An asparagine on an exposed helix sits at the heart of this site on a conjugal transfer protein, its amide able to both donate and accept hydrogen bonds. The binder is a nanobody, and both chains are numbered sequentially, without antibody numbering. All structures and outcomes here are computed, and none has been measured.

Target: MEDKQILLDNISKVHTTEMGIDRIKKNLKLNTNDVVEFCKNKILDKNCNIYKQGKNWYCEIDNIKITINSYSYTIITAHLIK

Starting nanobody: QVQLQESGGGLVMTGGSLRLSCAVSGRLAEYLTVAWFRQAPGKEREFVSGMIWFDGSTYSADSVKDRFTISRDKTKNTVYLQMNSLKPEDTAVYYCAAILGSSLRRLVKPEEYDYWGQGTQVTVSS

The predicted pose of the binder on its target:
Amino acid sequence: MEDKQILLDNISKVHTTEMGIDRIKKNLKLNTNDVVEFCKNKILDKNCNIYKQGKNWYCEIDNIKITINSYSYTIITAHLIK
Amino acid sequence: QVQLQESGGGLVMTGGSLRLSCAVSGRLAEYLTVAWFRQAPGKEREFVSGMIWFDGSTYSADSVKDRFTISRDKTKNTVYLQMNSLKPEDTAVYYCAAILGSSLRRLVKPEEYDYWGQGTQVTVSS
Repeated sequence: MEDKQILLDNISKVHTTEMGIDRIKKNLKLNTNDVVEFCKNKILDKNCNIYKQGKNWYCEIDNIKITINSYSYTIITAHLIK
Repeated sequence: QVQLQESGGGLVMTGGSLRLSCAVSGRLAEYLTVAWFRQAPGKEREFVSGMIWFDGSTYSADSVKDRFTISRDKTKNTVYLQMNSLKPEDTAVYYCAAILGSSLRRLVKPEEYDYWGQGTQVTVSS
């Protein structure tokens, strides 16, 4: 709960790199380059399972797993769960 | 905190049209899914039409999809429900509801929505 609330309270800091945009778009098969806003929308959903393991938050919803560095709020990657 | 305020209800003749407005204010409004529900006396709230704000995707109940259109104005943070070809069975209190995130599986379930307006009465007379 505390970890989830920390991420949600700081959702505006969530970002990714140019390479991250390309990787996430490809991995999730998105039609938009606005991949950060897509991920924020998923993270904010109350059914998103958010947990911290090591330095990263993991956010799971709709067969998607989003990995975020907890110090920088950088989306490292996102992919479909099989 | 998200706040919703409906307007635009009233009395209209069968075959007529109304446009409802739902003014949205508060934190993170751009990440909302917004939907219209309606409740006739003695009945459960039922889903009418909904929109995922992020991508503009819309969904409508089969009973209204040919007559009602949901839309938005990003500059006014307002969601609209255009209701055409109104019938007496459309008489109900119409509610605007919202939830953070995109909820493809939960769009039609009123219990999944955390924010509600006060409702606006629509009465369709013969």

That asparagine is Asn41, flanked on the target's helix by Glu37, Phe38, Lys40, Lys42 and Leu44, with Asp45 and Lys46 in the following loop. Each candidate is compared with the parent, the best design so far. Changes are always in the nanobody.

## Candidate 1

R27G+L28S+Y31F alters CDR1. Arg27 grazes the target's Asp9, and Leu28 its Ile11 and Leu44. Tyr31 hydrogen-bonds to Glu37 and, through backbone, to Asn41, while resting against both, Lys40 and Leu44. The candidate scores far below the parent, with no reliable pose. Losing the tyrosine hydroxyl may matter, but the three changes cannot be separated.

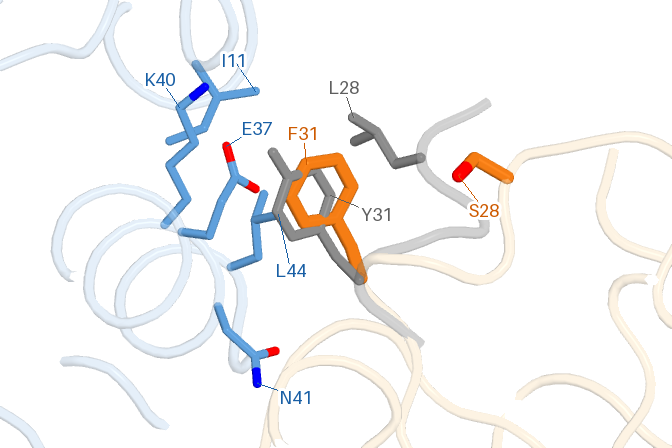
Y31F and L28S near the target's Ile11, Glu37 and Asn41, with old side chains gray, new ones orange and target residues blue. Here and below, any dashes link polar atoms that lie close in one sampled model; only those that persist from model to model count as bonds in the text.

## Candidate 2

F54M+S102E replaces CDR2's Phe54, which lies against the target's Asp34, Glu37 and Phe38, and CDR3's Ser102, which hydrogen-bonds to Asn41. It scores below the parent and cannot be placed confidently. Glutamate may be too bulky or too acidic here, though methionine could also contribute.

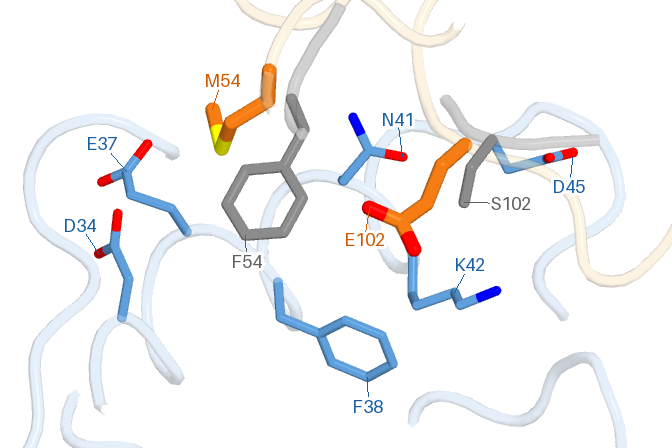
S102E and F54M overlaid on the parent's pose, near the target's Glu37, Phe38 and Asn41.

## Candidate 3

F54L alone swaps the ring touching the target's Asp34, Glu37 and Phe38 for a branched side chain. The modelled interface improves, and this becomes the parent. Leu54 rests on Glu37 and Asn41, suggesting that a smaller hydrophobic group fits this stretch of helix better.

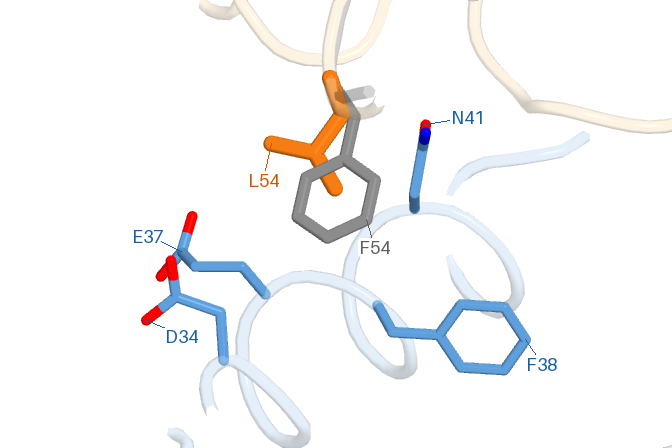
F54L beside the target's Asp34, Glu37, Phe38 and Asn41.

## Candidate 4

I99V shortens a CDR3 residue that leans on the target's Lys46. The result scores below the parent. Val99 has no lasting contact, a loss that may outweigh gains by the nanobody's Leu28 at Ile11 and Ser103 at Asn41 and Lys42.

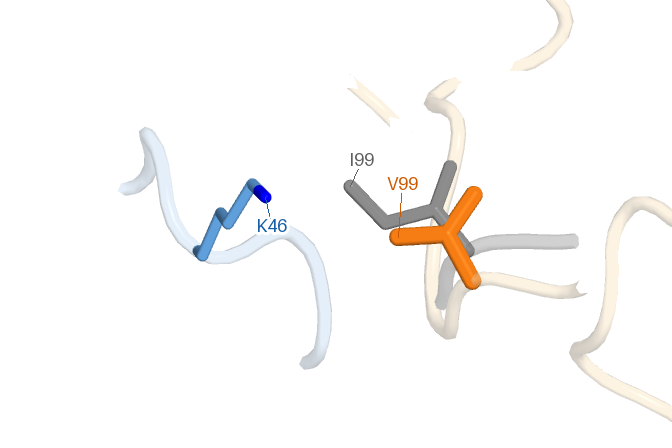
I99V beside the target's Lys46.

## Candidate 5

I99V+E112F changes two neighbours of the target's Lys46: Ile99 sits against it and Glu112 brushes it. The modelled interface deteriorates sharply, leaving no dependable pose. Valine alone cost less, so replacing an acid with a ring near that lysine probably adds to the damage.

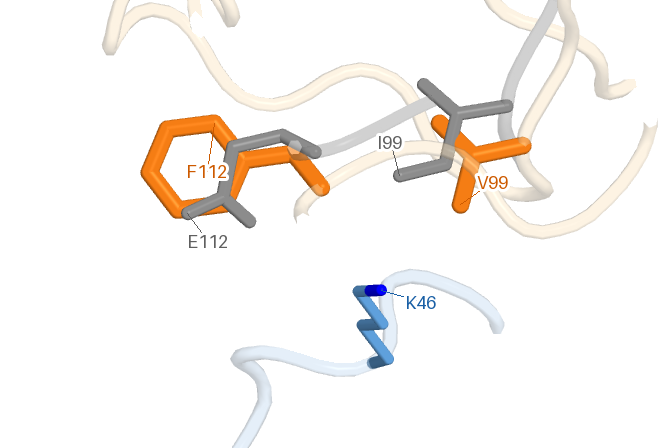
I99V and E112F around the target's Lys46.

## Candidate 6

Y31L removes the ring that covers the target's Lys40, Asn41 and Leu44 and hydrogen-bonds to Glu37. It scores far below the parent, with no trustworthy placement. Leucine offers neither a flat face nor a polar tip, so hydrophobicity alone seems insufficient here.

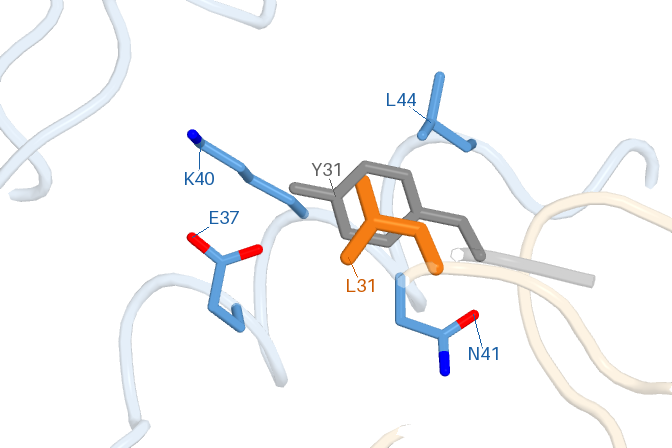
Y31L facing the target's Glu37, Lys40, Asn41 and Leu44.

## Candidate 7

I99L+G101P+R106G reworks CDR3. Ile99 contacts the target's Lys46, Gly101 skims Asn41 and Asp45, and Arg106 forms a salt bridge with Asp45 while lying near the like-charged Lys46. The modelled interface deteriorates badly and the pose is uncertain. Proline could distort the loop, and glycine cannot keep the salt bridge; either might be responsible.

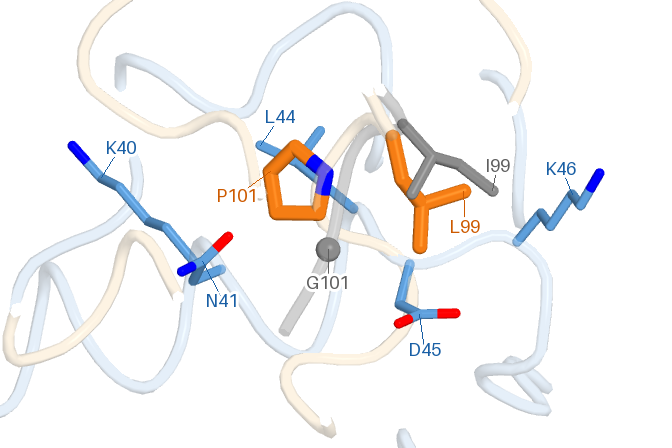
G101P and I99L overlaid on the parent's pose, near the target's Asn41, Asp45 and Lys46.

## Candidate 8

Y31H+I52V+S102G touches all three CDRs. Tyr31 hydrogen-bonds to the target's Glu37, Ile52 just reaches Asn41, and Ser102 now bonds to Lys42 and, through backbone, to Asp45. This scores above the parent and replaces it.

His31 keeps the ring contacts and the Glu37 bond, and adds a backbone bond to Asn41. Val52 makes no steady contact, while Gly102 retains the Asp45 bond. The nanobody's Ser103 trades its backbone bond to Asp45 for bonds to Asn41 and Lys42, and its Leu104 reaches Phe38. Glycine may let CDR3 settle against the helix, though this candidate isolates no single change.

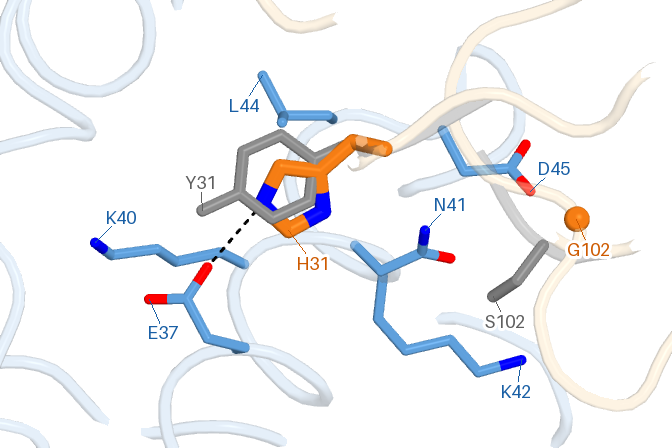
Y31H and S102G with the target's Glu37, Asn41, Lys42 and Asp45.

## Candidate 9

H31T+L54S shrinks two residues that both contact the target's Glu37 and Asn41. It lands far below the parent, without a credible pose. Small hydroxyl side chains probably cover too little of the helix.

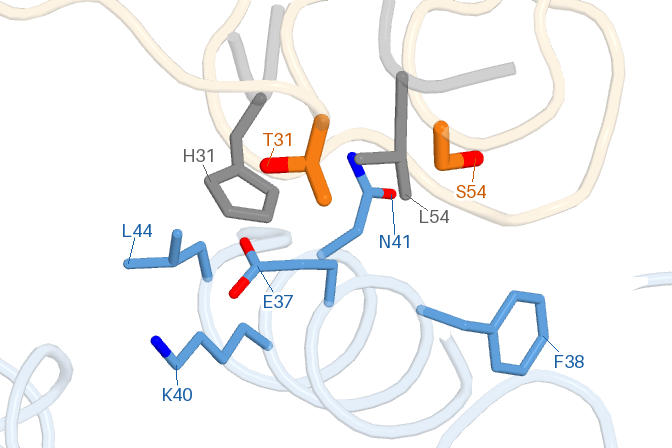
H31T and L54S overlaid on the parent's pose, by the target's Glu37 and Asn41.

## Candidate 10

G102R puts a long, charged side chain where glycine makes a backbone bond to the target's Asp45. The modelled interface deteriorates severely, and no pose is reliable. Despite the nearby acid, arginine likely lacks room or disturbs the loop's shape.

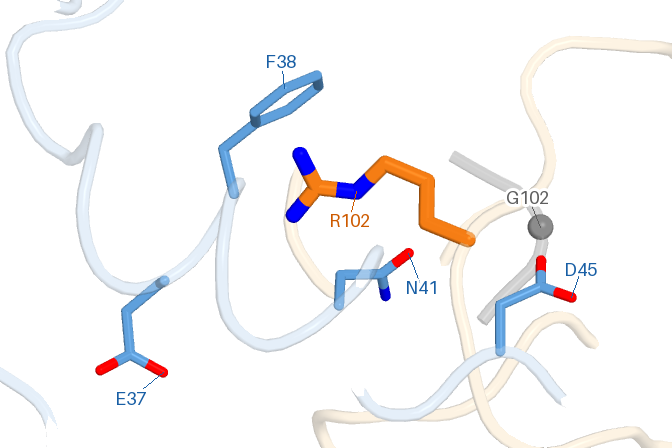
G102R overlaid on the parent's pose, near the target's Phe38, Asn41 and Asp45.

## Candidate 11

H31Y+L32V+L104K replaces His31, bonded to the target's Glu37 and Asn41; Leu32, which has no steady contact; and Leu104, which lies on Phe38. The candidate scores below the parent, and the pose shifts.

Tyr31 moves to Ile11 and Leu44, while Val32 and Lys104 hold no contact. The nanobody's Arg27 pairs with Asp9 and its Trp53 meets Lys40 and Asn41, but the backbone bonds from Gly102 to Asp45 and Ser103 to Asn41 disappear. Losing the hydrophobic contact with Phe38 may help unseat CDR3.

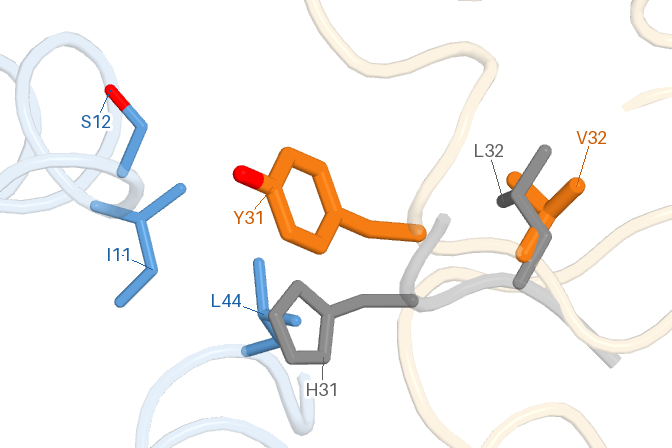
H31Y and L32V near the target's Ile11, Ser12 and Leu44, with the parent overlaid on the new pose.

## Candidate 12

L100R+G101R+R105Y rearranges CDR3's charges. Leu100 and Gly101 lightly touch the target around Asp45, while Arg105 forms salt bridges with Asp45 and Asp62 and contacts Asn47. It scores far below the parent, with no secure placement. Tyrosine cannot keep those bridges, and the new arginines may crowd the loop.

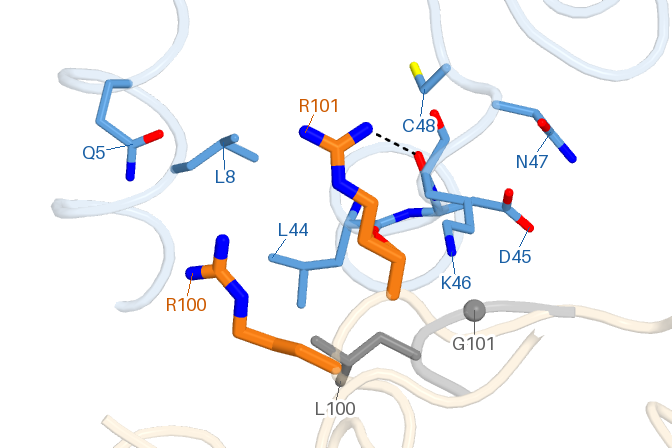
G101R and L100R near the target's Leu44, Asp45 and Lys46.

## Candidate 13

L100I+G101Y+D114Y changes the same two lightly contacting residues, plus Asp114, which pairs with the target's Lys46. The modelled interface deteriorates greatly and the pose is unresolved. Plausible causes are the lost salt bridge and added bulk at position 101.

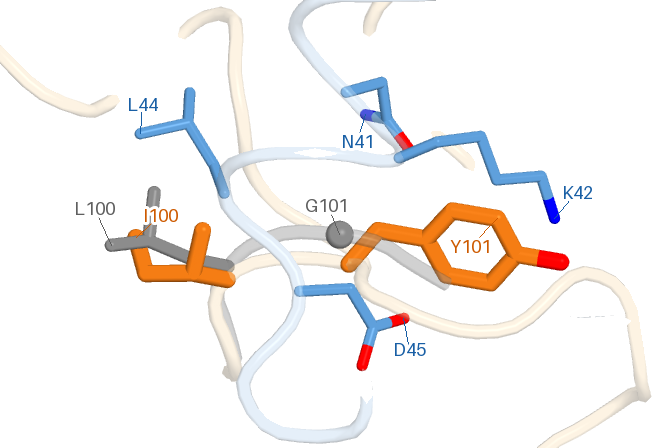
G101Y and L100I overlaid on the parent's pose, near the target's Asn41, Leu44 and Asp45.

## Candidate 14

L54N makes the side chain against the target's Glu37 and Asn41 polar at similar size. This falls far below the parent. Asn54 only grazes them, and the nanobody's His31 and Ser103 lose their backbone bonds to Asn41, although Leu28 gains Ile11. Leucine's nonpolar surface apparently supports the surrounding hydrogen bonds.

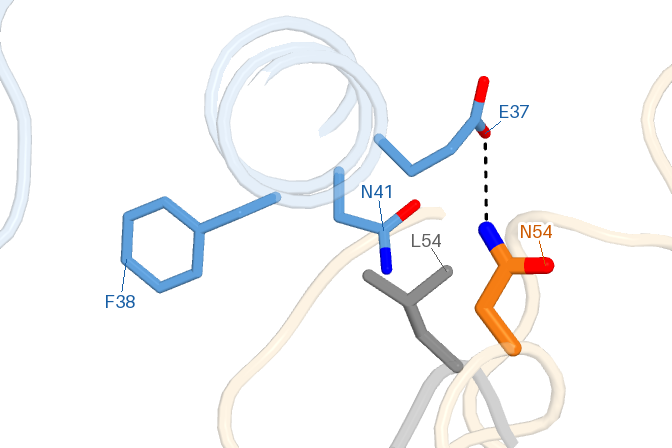
L54N beside the target's Glu37, Phe38 and Asn41.

## Candidate 15

S57T+I99V changes Ser57 in CDR2, which has no steady contact, and Ile99, which leans on the target's Lys46. The modelled interface improves, making this the parent. Thr57 stays out of contact and Val99 only brushes Lys46, but the nanobody's Glu112 gains a backbone bond to that lysine and Leu28 reaches Ile11. Since I99V scored lower in candidate 4, threonine or the changed background may matter; the contacts do not settle which.

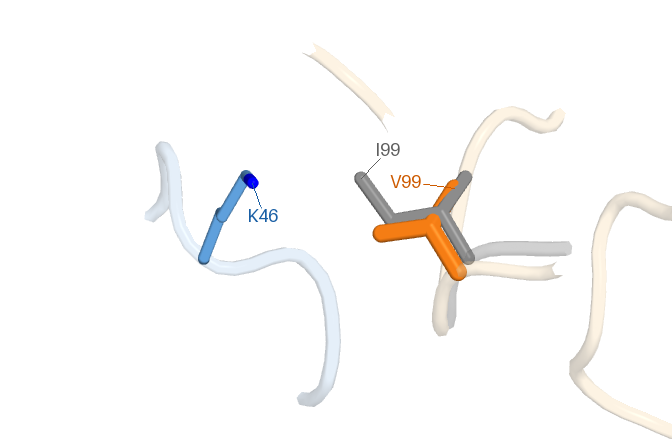
I99V next to the target's Lys46.

## Candidate 16

H31Y+L100E replaces His31, now hydrogen-bonded to both the target's Glu37 and Asn41, and Leu100, now resting on Leu44. It scores far below the parent, with no convincing pose. A carboxylate probably suits neither Leu44 nor the adjacent Asp45, though tyrosine may share the cost.

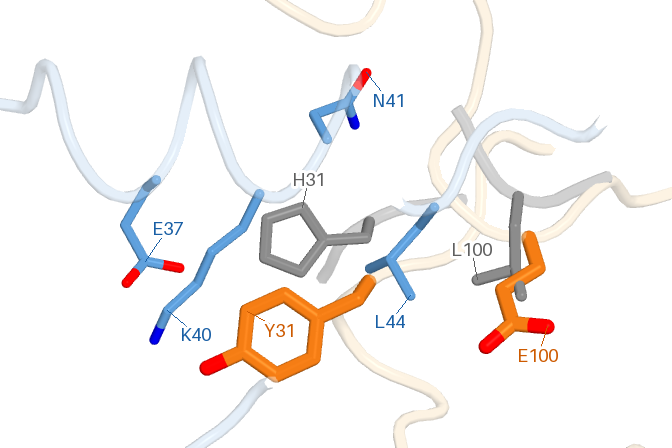
H31Y and L100E overlaid on the parent's pose, near the target's Glu37, Asn41 and Leu44.

## Candidate 17

H31Y+L54F+G102S restores three starting residues, where His31 and Leu54 meet the target's Glu37 and Asn41 and Gly102 bonds to Asp45. The modelled interface deteriorates steeply. Tyr31 keeps the Glu37 bond but neither bond to Asn41, Phe54 adds Phe38, and Ser102 makes only glancing contacts. The nanobody's Ser103 also loses its Asn41 bond, so the larger residues together seem to disrupt that network.

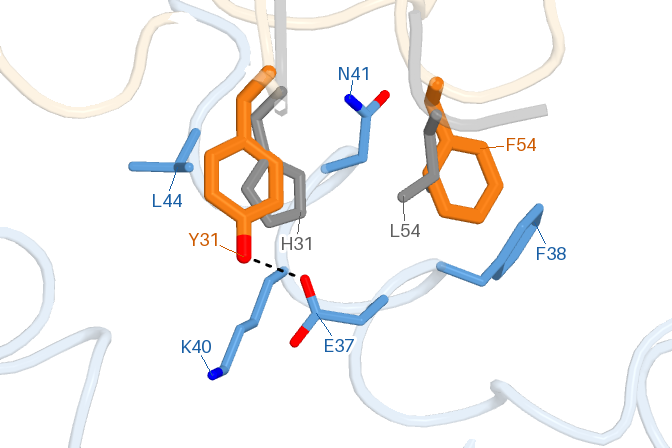
H31Y and L54F with the target's Glu37, Phe38 and Asn41.

## Candidate 18

H31Y alone replaces the imidazole bonded to the target's Glu37 and Asn41. It scores below the parent. Tyr31 keeps the Glu37 bond and the backbone bond to Asn41, but loses the side-chain bond to Asn41. The nanobody's Leu28 leaves Ile11 and its Leu54 leaves Asn41. Histidine's compact ring, with two nitrogens, appears better suited to serving both polar partners.

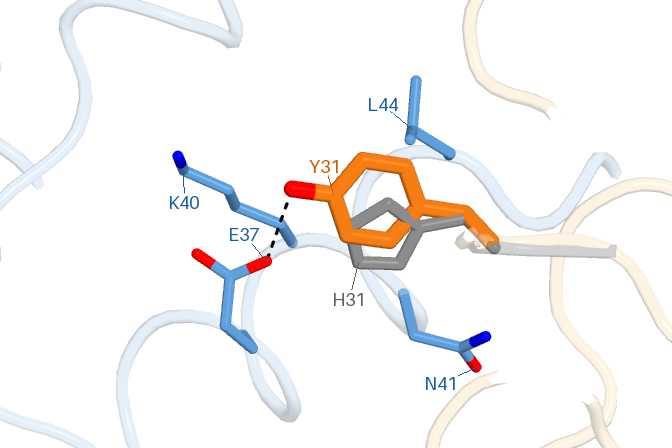
H31Y against the target's Glu37, Lys40, Asn41 and Leu44.

## Candidate 19

G102S adds a small side chain to the glycine bonded to the target's Asp45. The candidate scores far below the parent. Ser102 bonds to Asn41 instead, and the nanobody's Leu104 gains Asp62, but backbone bonds vanish from His31 to Asn41 and from Ser103 to Asn41 and Lys42. Even serine seems to prevent the close fit that glycine allows.

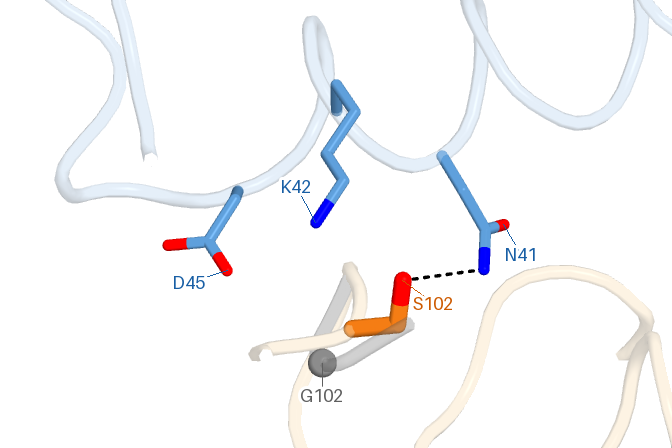
G102S near the target's Asn41, Lys42 and Asp45.

## What the target wants

The best design is candidate 15, carrying Y31H+I52V+F54L+S57T+I99V+S102G. It scores far above the start, with a confidently predicted interface.

Final nanobody: QVQLQESGGGLVMTGGSLRLSCAVSGRLAEHLTVAWFRQAPGKEREFVSGMVWLDGTTYSADSVKDRFTISRDKTKNTVYLQMNSLKPEDTAVYYCAAVLGGSLRRLVKPEEYDYWGQGTQVTVSS

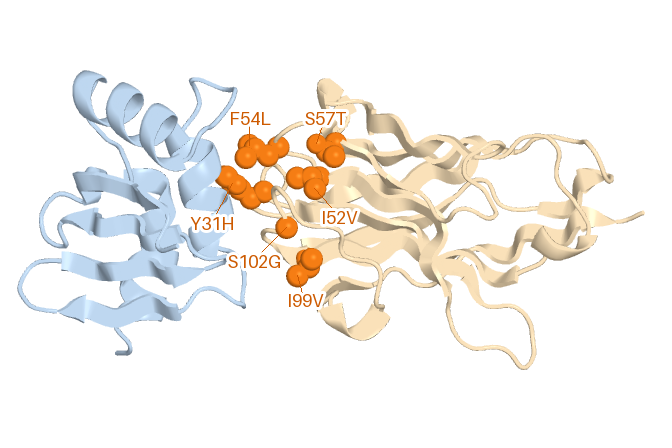
The final complex, with the target pale blue, the nanobody pale orange and side chains that differ from the start as orange spheres.

The predictions favor a close fit around the target's Asn41. At nanobody position 31 they prefer a small polar ring that bonds to Glu37 and Asn41, with histidine ahead of tyrosine. At 54 they prefer a compact hydrophobe, leucine. At 102 they prefer glycine, which appears to let the backbone of positions 102 and 103 bond to Asn41, Lys42 and Asp45.

Around this core, the nanobody's Leu28, Leu100 and Leu104 cover the target's Ile11, Leu44 and Phe38. Its Arg105 pairs with Asp45 and Asp62, while Asp114 and Glu112 engage Lys46. These look worth keeping, although they were only changed in combinations.

The predictions argue against losing the ring at 31, placing a polar residue at 54, adding a side chain at 102 and, less certainly, replacing Gly101 or removing CDR3's charged partners for Asp45 and Lys46.